Client: What is the target?

Consultant: A radical SAM core domain-containing protein, or possibly one domain of it. The site is mostly loops, bordered by helix and strand.

Client: The target sequence is: MGKVDACMSACILCPRMCRANRLAGVFGYCGETAEVVVARAALHMWEEECISGEKGSGTVFFSGCNMRCIFCQNYRISRDKAGKVITLERLAEIFLKLKGQGAHNINLVTPTHYVPQIIEALKLAKNEGLGLPVVYNTSGYERVETLRMLRGYVDIYLPDFKYMDEGLAGEYSHAPDYPMYAKQALEEMVSQTGAFQMDEETGLLKKGVVVRHLVLPGKVRNSKEVISYLHETYGNRILISIMKQYTPMPQVENHSLLGRRVTKREYSKVVDYALEIGVECGFVQEGEAARESFIPEFDGKGV

The starting minibinder is: MERRLLRIFLSFIDRLLSAKSREERRRIYERFLRYYAHMPFEDYKEMREGGELYEELFDLIERLAR

Backbone model:
């Protein structure tokens, strides 16, 4: 039995530790069997400049999600299982096609439940000449053991850090243990990459960690606690991206807080706090237009 | 005398003024919006300190892009 099959027969890849026999076709908490499902694979222009650059990030959107946040902006692929079943050989081919399109990197979105399969596809693609940096774009709800499997394969980690408030994590993402796992995951990511390193001529990130924090309506205190933890623990060894682009989806339109956008005042309070405590390395979102380009159509393009 | 953000705005204005078509102006404006979507902290600080200047420059970029 190969390494993929062993991982899939009683899955414990993510903190849910559901033990689903995904090899036998049983769905895990993430909503996936062992078959790899990809919803879109295309150049993505709207990540941070150090990721997207001029030519774009070669982005692969995996179906499924181990968090199932009530506000999920990608609910079509996290809940509705949009996408096509593909082989590991096809996944490797997708990586090579994105390279041929001029991508600055391979950007794996929501990849946690497919780590063993992704590693095998990366091996195949590297044997065929893939030399691009690999970006691992995650909710941050990870097991350290699974992240250790990625050593040597991932150059850039792009984790969310959603919550320091356990009650909020339980209510919004069904994961009151999220802060514990997100902290442990981040420590492993930073251990693997070290401090971030930019290409001086292009401004592209070569290796490191960019932590993303999405400010949620009415939850400024949670955001400040996240920013405090990140900066007090890692200082300028990581980049911090403070995100404003929360967009209410239909499933929360009647929620008293999540049914609305973050106000300029709420966002500014978080950014001002970050500046006050000395955050120097990272990104701030400005302008209303940024919100419209964040949510791609999951139409199977490039799959 | 570090006015990095001002130089960036003026660069986009110059590119918009030099554009030969509506299509080219739209591409330049979209590139500007991508920058605005993830502004480095130091540029954001300059924008805050510049007040109405950067609001006026943004409005100019928007008008030139139409």
């Amino acid at each position: 039995m190969g390494k993929v099959d062993a991982c899939m027969s009683a899955c414990i890849l993510c903190p849910r530790m559901c033990r689903a026999n995904r090899l036998a076709g049983v769905f895990g908490y993430c909503g996936e069997t062992a078959e790899v499902v990809v919803a879109r694979a295309a150049l993505h222009m709207w990540e941070e400049e150090c990721i997207s650059g001029e030519k774009g990030s070669g982005t692969v959107f995996f179906s499924g999600c181990n968090m199932r946040c009530i506000f999920c902006q990608n609910y079509r692929i996290s809940r509705d299982k949009a996408g096509k079943v593909i082989t590991l050989e096809r996944l490797a081919e997708i990586f090579l096609k994105l390279k041929g399109q001029g991508a600055h990197n391979i950007n794996l979105v929501t990849p946690t439940h497919y780590v063993p399969q992704i590693i095998e596809a990366l091996k195949l693609a590297k044997n065929e000449g893939l030399g691009l940096p690999v970006v691992y774009n995650t909710s941050g709800y990870e097991r350290v053991e699974t992240l250790r499997m990625l050593r040597g394969y991932v150059d850039i980690y792009l984790p969310d850090f959603k919550y320091m408030d356990e009650g909020l994590a339980g209510e919004y993402s069904h994961a009151p243990d999220y802060p514990m796992y997100a902290k442990q995951a981040l420590e492993e990511m930073v251990s693997q990459t070290g401090a971030f390193q930019m290409d001086e001529e292009t401004g592209l990130l070569k290796k490191g960690v960019v932590v993303r924090h999405l400010v949620l309506p009415g939850k400024v205190r949670n955001s400040k606690e996240v920013i405090s933890y990140l900066h007090e623990t890692y200082g300028n060894r990581i980049l911090i991206s403070i995100m404003k682009q929360y967009t209410p989806m239909p499933q929360v339109e009647n929620h008293s807080l999540l049914g609305r956008r973050v106000t300029k005042r709420e966002y500014s309070k978080v950014v001002d706090y970050a500046l006050e405590i000395g955050v120097e390395c990272g990104f701030v979102q400005e302008g209303e237009a940024a919100r419209e380009s964040f949510i791609p159509e999951f139409d199977g393009k490039g799959v | 005398m570090e006015r990095r953000l001002l130089r960036i705005f003026l660069s986009f204005i110059d590119r918009l003024l030099s554009a030969k078509s509506r299509e080219e102006r739209r591409r330049i404006y979209e590139r500007f919006l991508r920058y605005y979507a993830h502004m480095p902290f130091e540029d954001y600080k300059e924008m805050r300190e510049g007040g109405e200047l950067y609001e006026e420059l943004f409005d100019l970029i928007e008008r030139l892009a139409r």

Consultant: The structures, and every call on whether binding rises, falls or holds, are computed rather than measured. Each mutant is compared with the working design, the best so far.

Client: Binder M47, in helix 3, rests against target E286. Your verdict on M47R: tighter, looser or the same?

Consultant: Predicted the same, so we keep methionine. Arginine finds no steady partner, suggesting the original contact matters little.

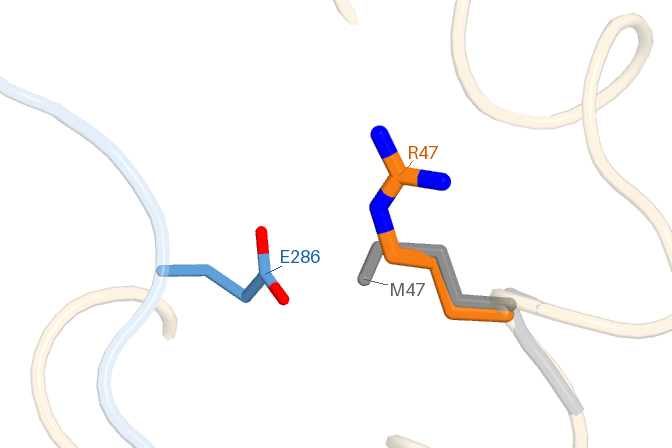
M47R near target E286, with the old side chain gray, the new one orange and target residues blue. Each close-up shows one of several predicted models, with close polar atoms joined by dashes; the text counts only contacts that most of the models share.

Client: Binder F41, in helix 3, touches target I242, L275, V279 through G282, and V284. Is F41I a gain, loss or wash?

Consultant: A predicted gain, making this the working design. Isoleucine keeps the backbone hydrogen bond to target G282 and lies against E280, G282 and F283. A compact side chain may fit this loop more comfortably.

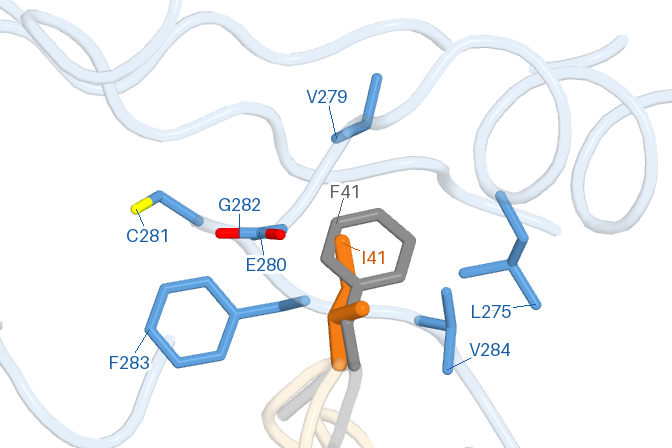
F41I beside target L275 and V279 through V284.

Client: In helix 3, binder Y44 covers target V271, L275, V284 and E286, while K45 touches L275. Is Y44G with K45Y stronger or weaker?

Consultant: Weaker, as modelled. Y45 reaches target V271 and L275 and adds hydrogen bonds, but glycine only grazes V284, and binder Y36 loses its backbone bond to target E286. Removing the ring probably costs packing, and glycine may loosen the helix.

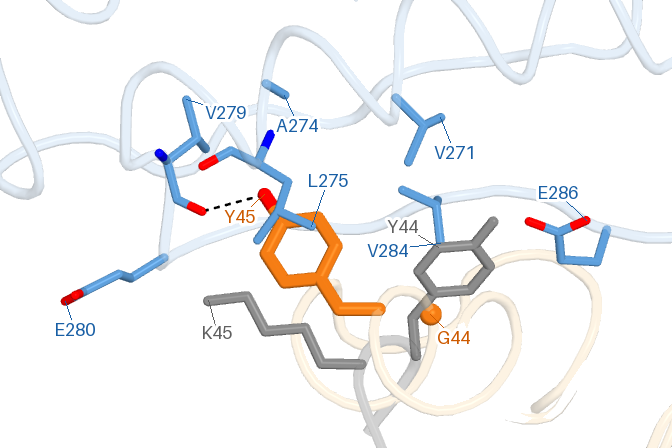
Y44G and K45Y near target V271, L275, V284 and E286.

Client: Binder R34, in helix 2, lies against target M45 and W46 and hydrogen-bonds to the M45 and G53 backbones. Does R34L make it stick better?

Consultant: No, predicted binding worsens. Leucine preserves the packing but cannot make those bonds, which likely explains the loss, even though binder R31 takes over at target G53.

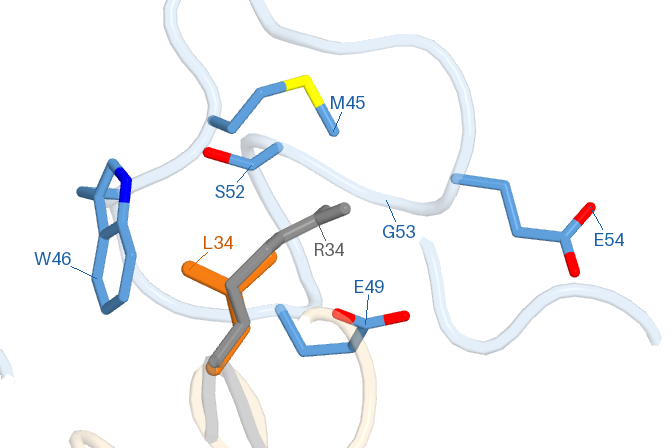
R34L near target M45, W46 and G53.

Client: Binder A37, in helix 2, touches target W46. Is A37S likely to gain or lose affinity?

Consultant: Neither; predicted affinity holds, and alanine stays. Serine touches target F294 instead, and is probably small enough to fit.

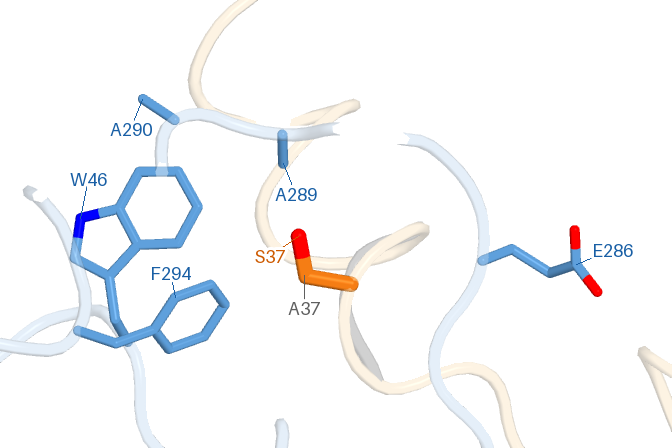
A37S near target W46 and F294.

Client: Binder R31, in helix 2, forms salt bridges with target E49 and E54. Would R31S hurt its grip, together with A37L near target W46 and Y44L over the V271 patch?

Consultant: Yes, the predicted grip weakens. Serine loses the bridges, L44 loses target V271 and L275, and L37 adds A289 and F294. Binder Y36 and R34 lose hydrogen bonds too. No single mutation can be blamed.

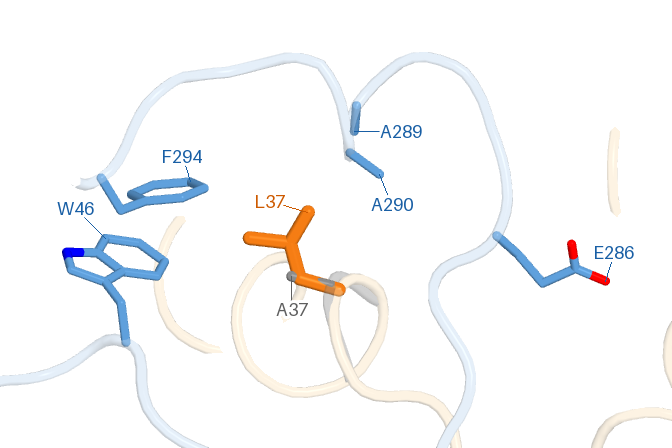
A37L near target W46, A289 and F294.

Client: Binder L33, in helix 2, grazes target W46 and A289, I41 sits against G282, and R48, in helix 3, pairs with D272. Your verdict on L33F, I41L and R48I?

Consultant: Looser, by prediction. F33 spreads onto target G287 and E288, and L41 keeps its backbone bond. The R48 salt bridge and binder Y36's backbone bond disappear, and either loss could contribute.

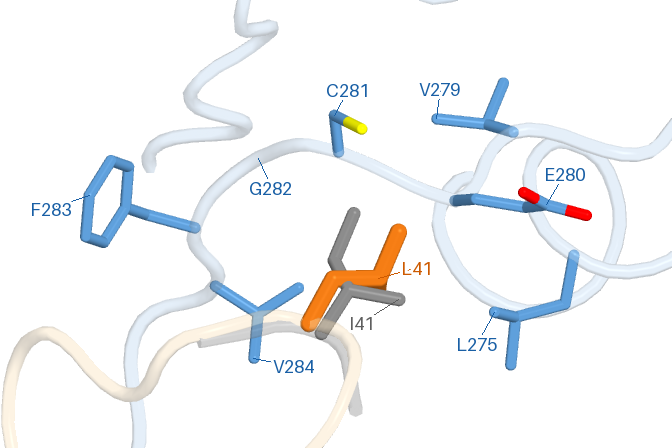
I41L beside target V279 through V284.

Client: Binder M39, in a loop, bonds backbone to backbone with target V284, and E42, in helix 3, brushes E280. M39R with E42W: gain, loss or wash?

Consultant: A large predicted loss. The binder can no longer be placed reliably, so there are no contacts to explain it.

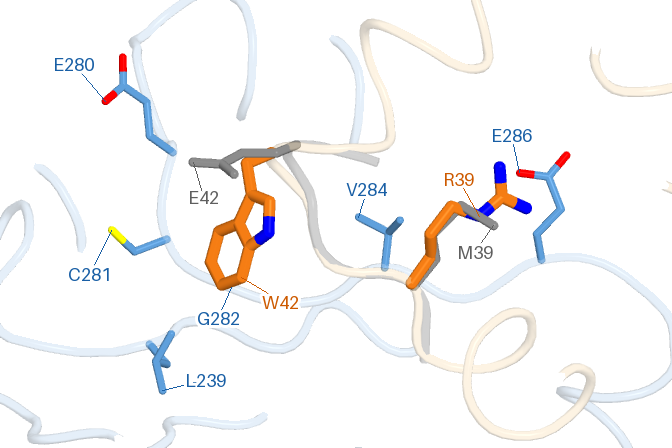
M39R and E42W with target E280, G282, V284 and E286.

Client: Binder E30, in helix 2, skims target W46, and Y44 covers the V271 patch. Is E30L with Y44R stronger or weaker?

Consultant: Much weaker, as modelled. L30 still only skims. R44 gains a salt bridge to target E286 but leaves V271 and L275, suggesting that charge cannot replace hydrophobic cover here.

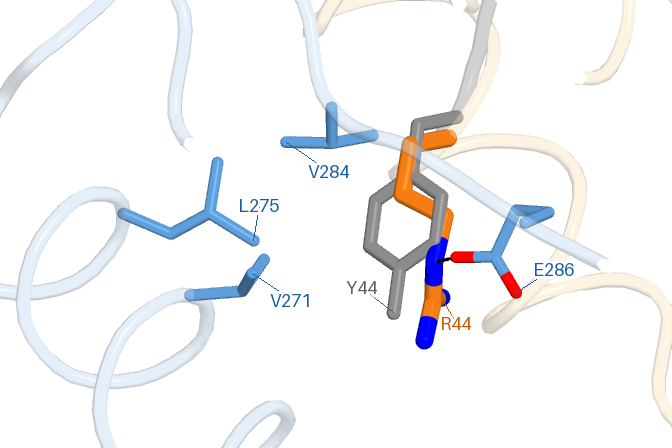
Y44R near target V271, L275, V284 and E286.

Client: Binder A37 touches target W46, and E42 brushes E280. Does A37L with E42Y improve binding?

Consultant: No, predicted binding worsens. Y42 hardly engages, while L37 adds target A289 and F294. Binder Y36's backbone bond vanishes in both A37L mutants, so leucine may crowd the target loop.

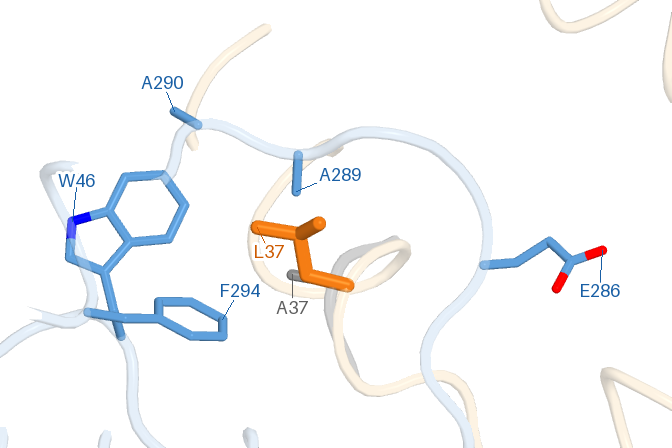
A37L near target W46, E286, A289 and F294.

Client: From the same contacts, binder E30 by target W46 and Y44 over V271, is E30N with Y44R likely to gain or lose affinity?

Consultant: It is expected to lose a lot. N30 remains marginal, and R44 again trades target V271 and L275 for a salt bridge. The shared Y44R is the likely cause, though it never appears alone.

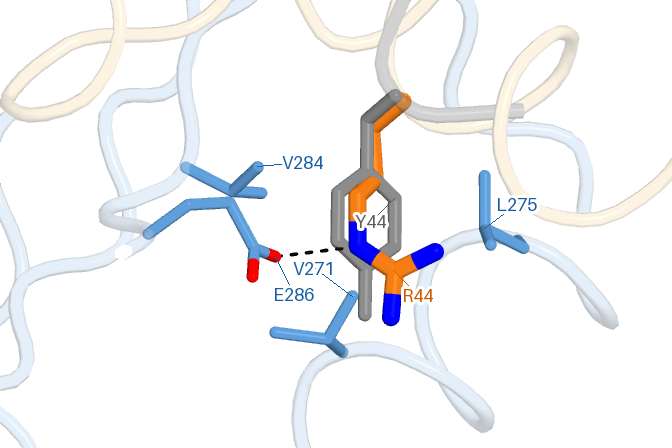
Y44R beside target V271, L275, V284 and E286.

Client: Binder P40, in the loop, rests on target F283. Would P40R hurt its grip?

Consultant: No, predicted binding holds steady, and proline stays. Arginine keeps that contact, so proline's ring seems dispensable.

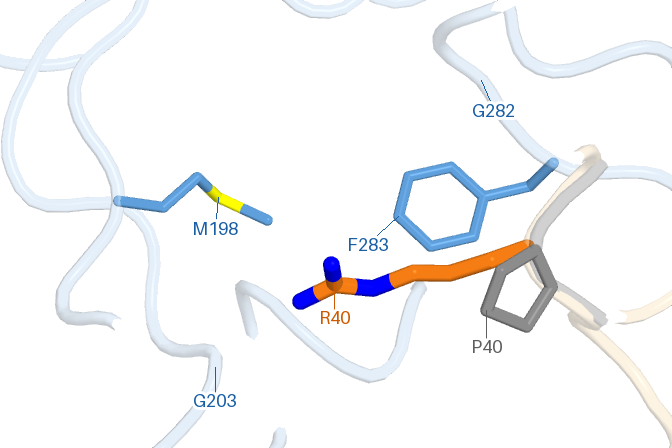
P40R near target G282 and F283.

Client: Binder L33 grazes target W46 and A289, and M39's backbone bonds to V284. Your verdict on L33Q with M39V?

Consultant: Predicted tighter, so both join the working design. Q33 settles against target W46, while V39 keeps the backbone bond and adds contact with E286. Valine may favor an extended backbone, but either mutation could be responsible.

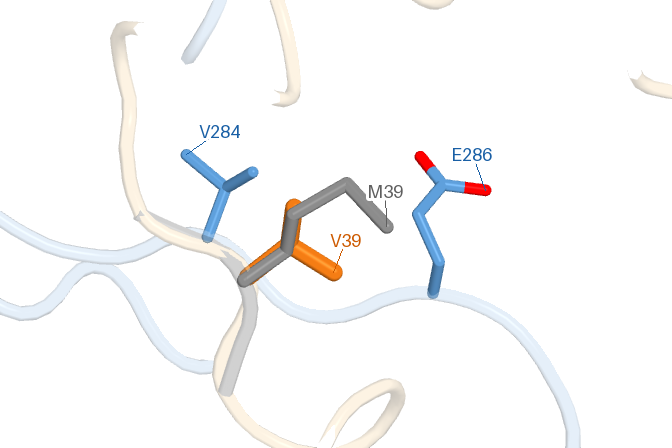
M39V beside target V284 and E286.

Client: Binder Y36, in helix 2, bonds to target E286's backbone and touches E286 and G287. V39 meets target V284 and E286, and R48 pairs with D272. Y36H, V39A and R48A: gain, loss or wash?

Consultant: A large predicted loss. H36 adds a hydrogen bond to target E286, and A39 keeps its contacts. However, the D272 bridge goes, and binder P40 and I41 leave target F283. Both R48 replacements fare worse, hinting that the bridge matters, though other mutations accompany each.

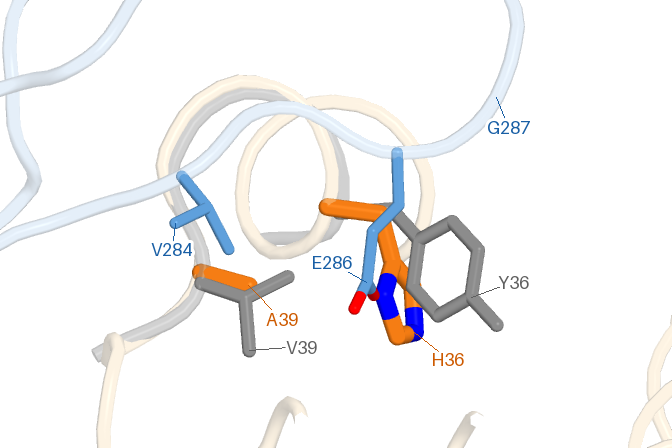
Y36H and V39A near target V284, E286 and G287.

Client: Binder L5, in helix 1, and E55, in helix 4, have no steady target contact; Y36 touches target E286 and G287. Is L5A, Y36L and E55R stronger or weaker?

Consultant: Stronger, as modelled, and all are carried forward. L36 retains the backbone bond and packing at target E286 but drops G287. A5 and R55 stay off the interface, so the contacts don't explain the gain.

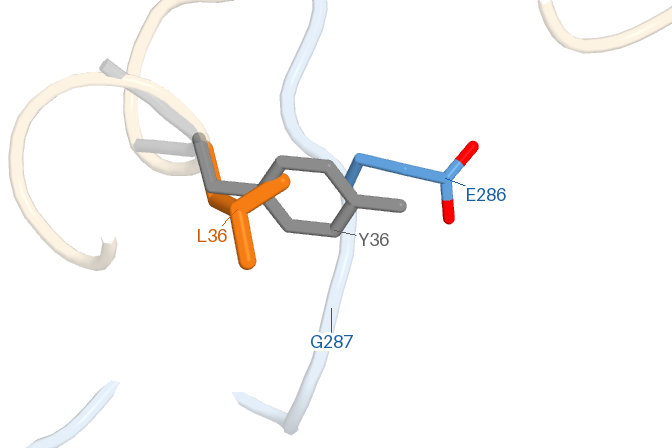
Y36L beside target E286 and G287.

Client: Binder R34 bonds to target M45 and G53, I41 sits against G282, and E62, in helix 4, lies near like-charged E288. Does R34I with I41T and E62L make it stick better?

Consultant: No, predicted binding worsens, although L62 removes the like-charge pairing and T41 adds hydrogen bonds to the target backbone. I34 loses arginine's bonds, echoing R34L, and binder R31 loses target E49. Those losses plausibly outweigh the additions.

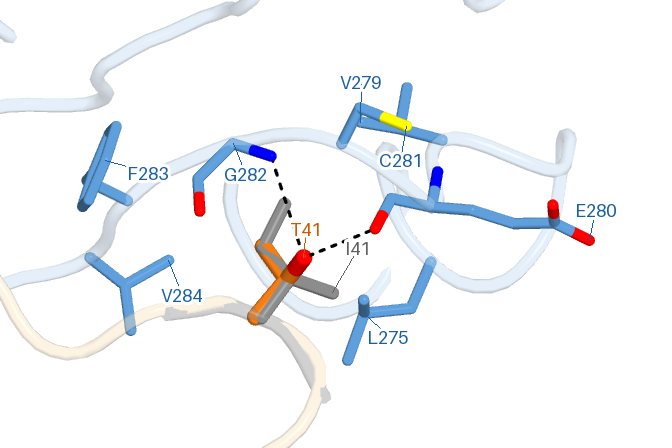
I41T beside target L275, E280, G282 and F283.

Client: Which design is best overall?

Consultant: The one carrying L5A, L33Q, Y36L, M39V, F41I and E55R, predicted to bind far better than the start, with a confidently modelled interface: MERRALRIFLSFIDRLLSAKSREERRRIYERFQRYLAHVPIEDYKEMREGGELYRELFDLIERLAR

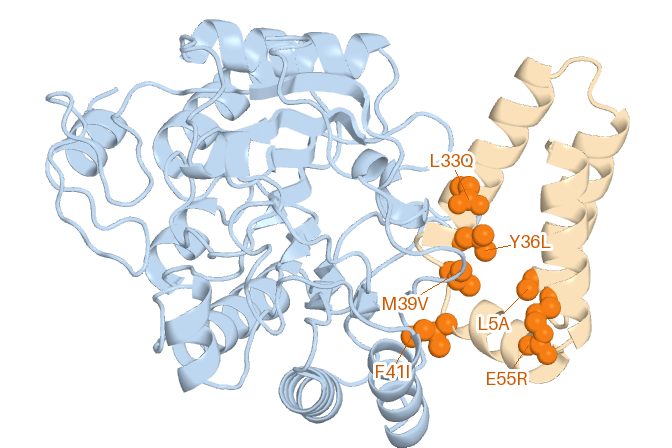
The final complex, with the target pale blue, the binder pale orange and mutated side chains as orange spheres.

Client: What does this target want from a binder?

Consultant: The predictions favor backbone pairing of binder positions 36, 39 and 41 with target E286, V284 and G282. Compact hydrophobic side chains suit these positions, most clearly isoleucine at 41.

They also favor binder Y44 covering target V271 and L275, R34 bonding to the target backbone beside W46, and a small residue at 37. Binder R31 and R48 appear worth keeping for target E49, E54 and D272, while positions 40 and 47 tolerate arginine.

Avoid losing the ring at 44, putting hydrophobic residues at 34, enlarging 37 to leucine, or combining M39R with E42W. Extra contacts alone do not guarantee better predicted binding.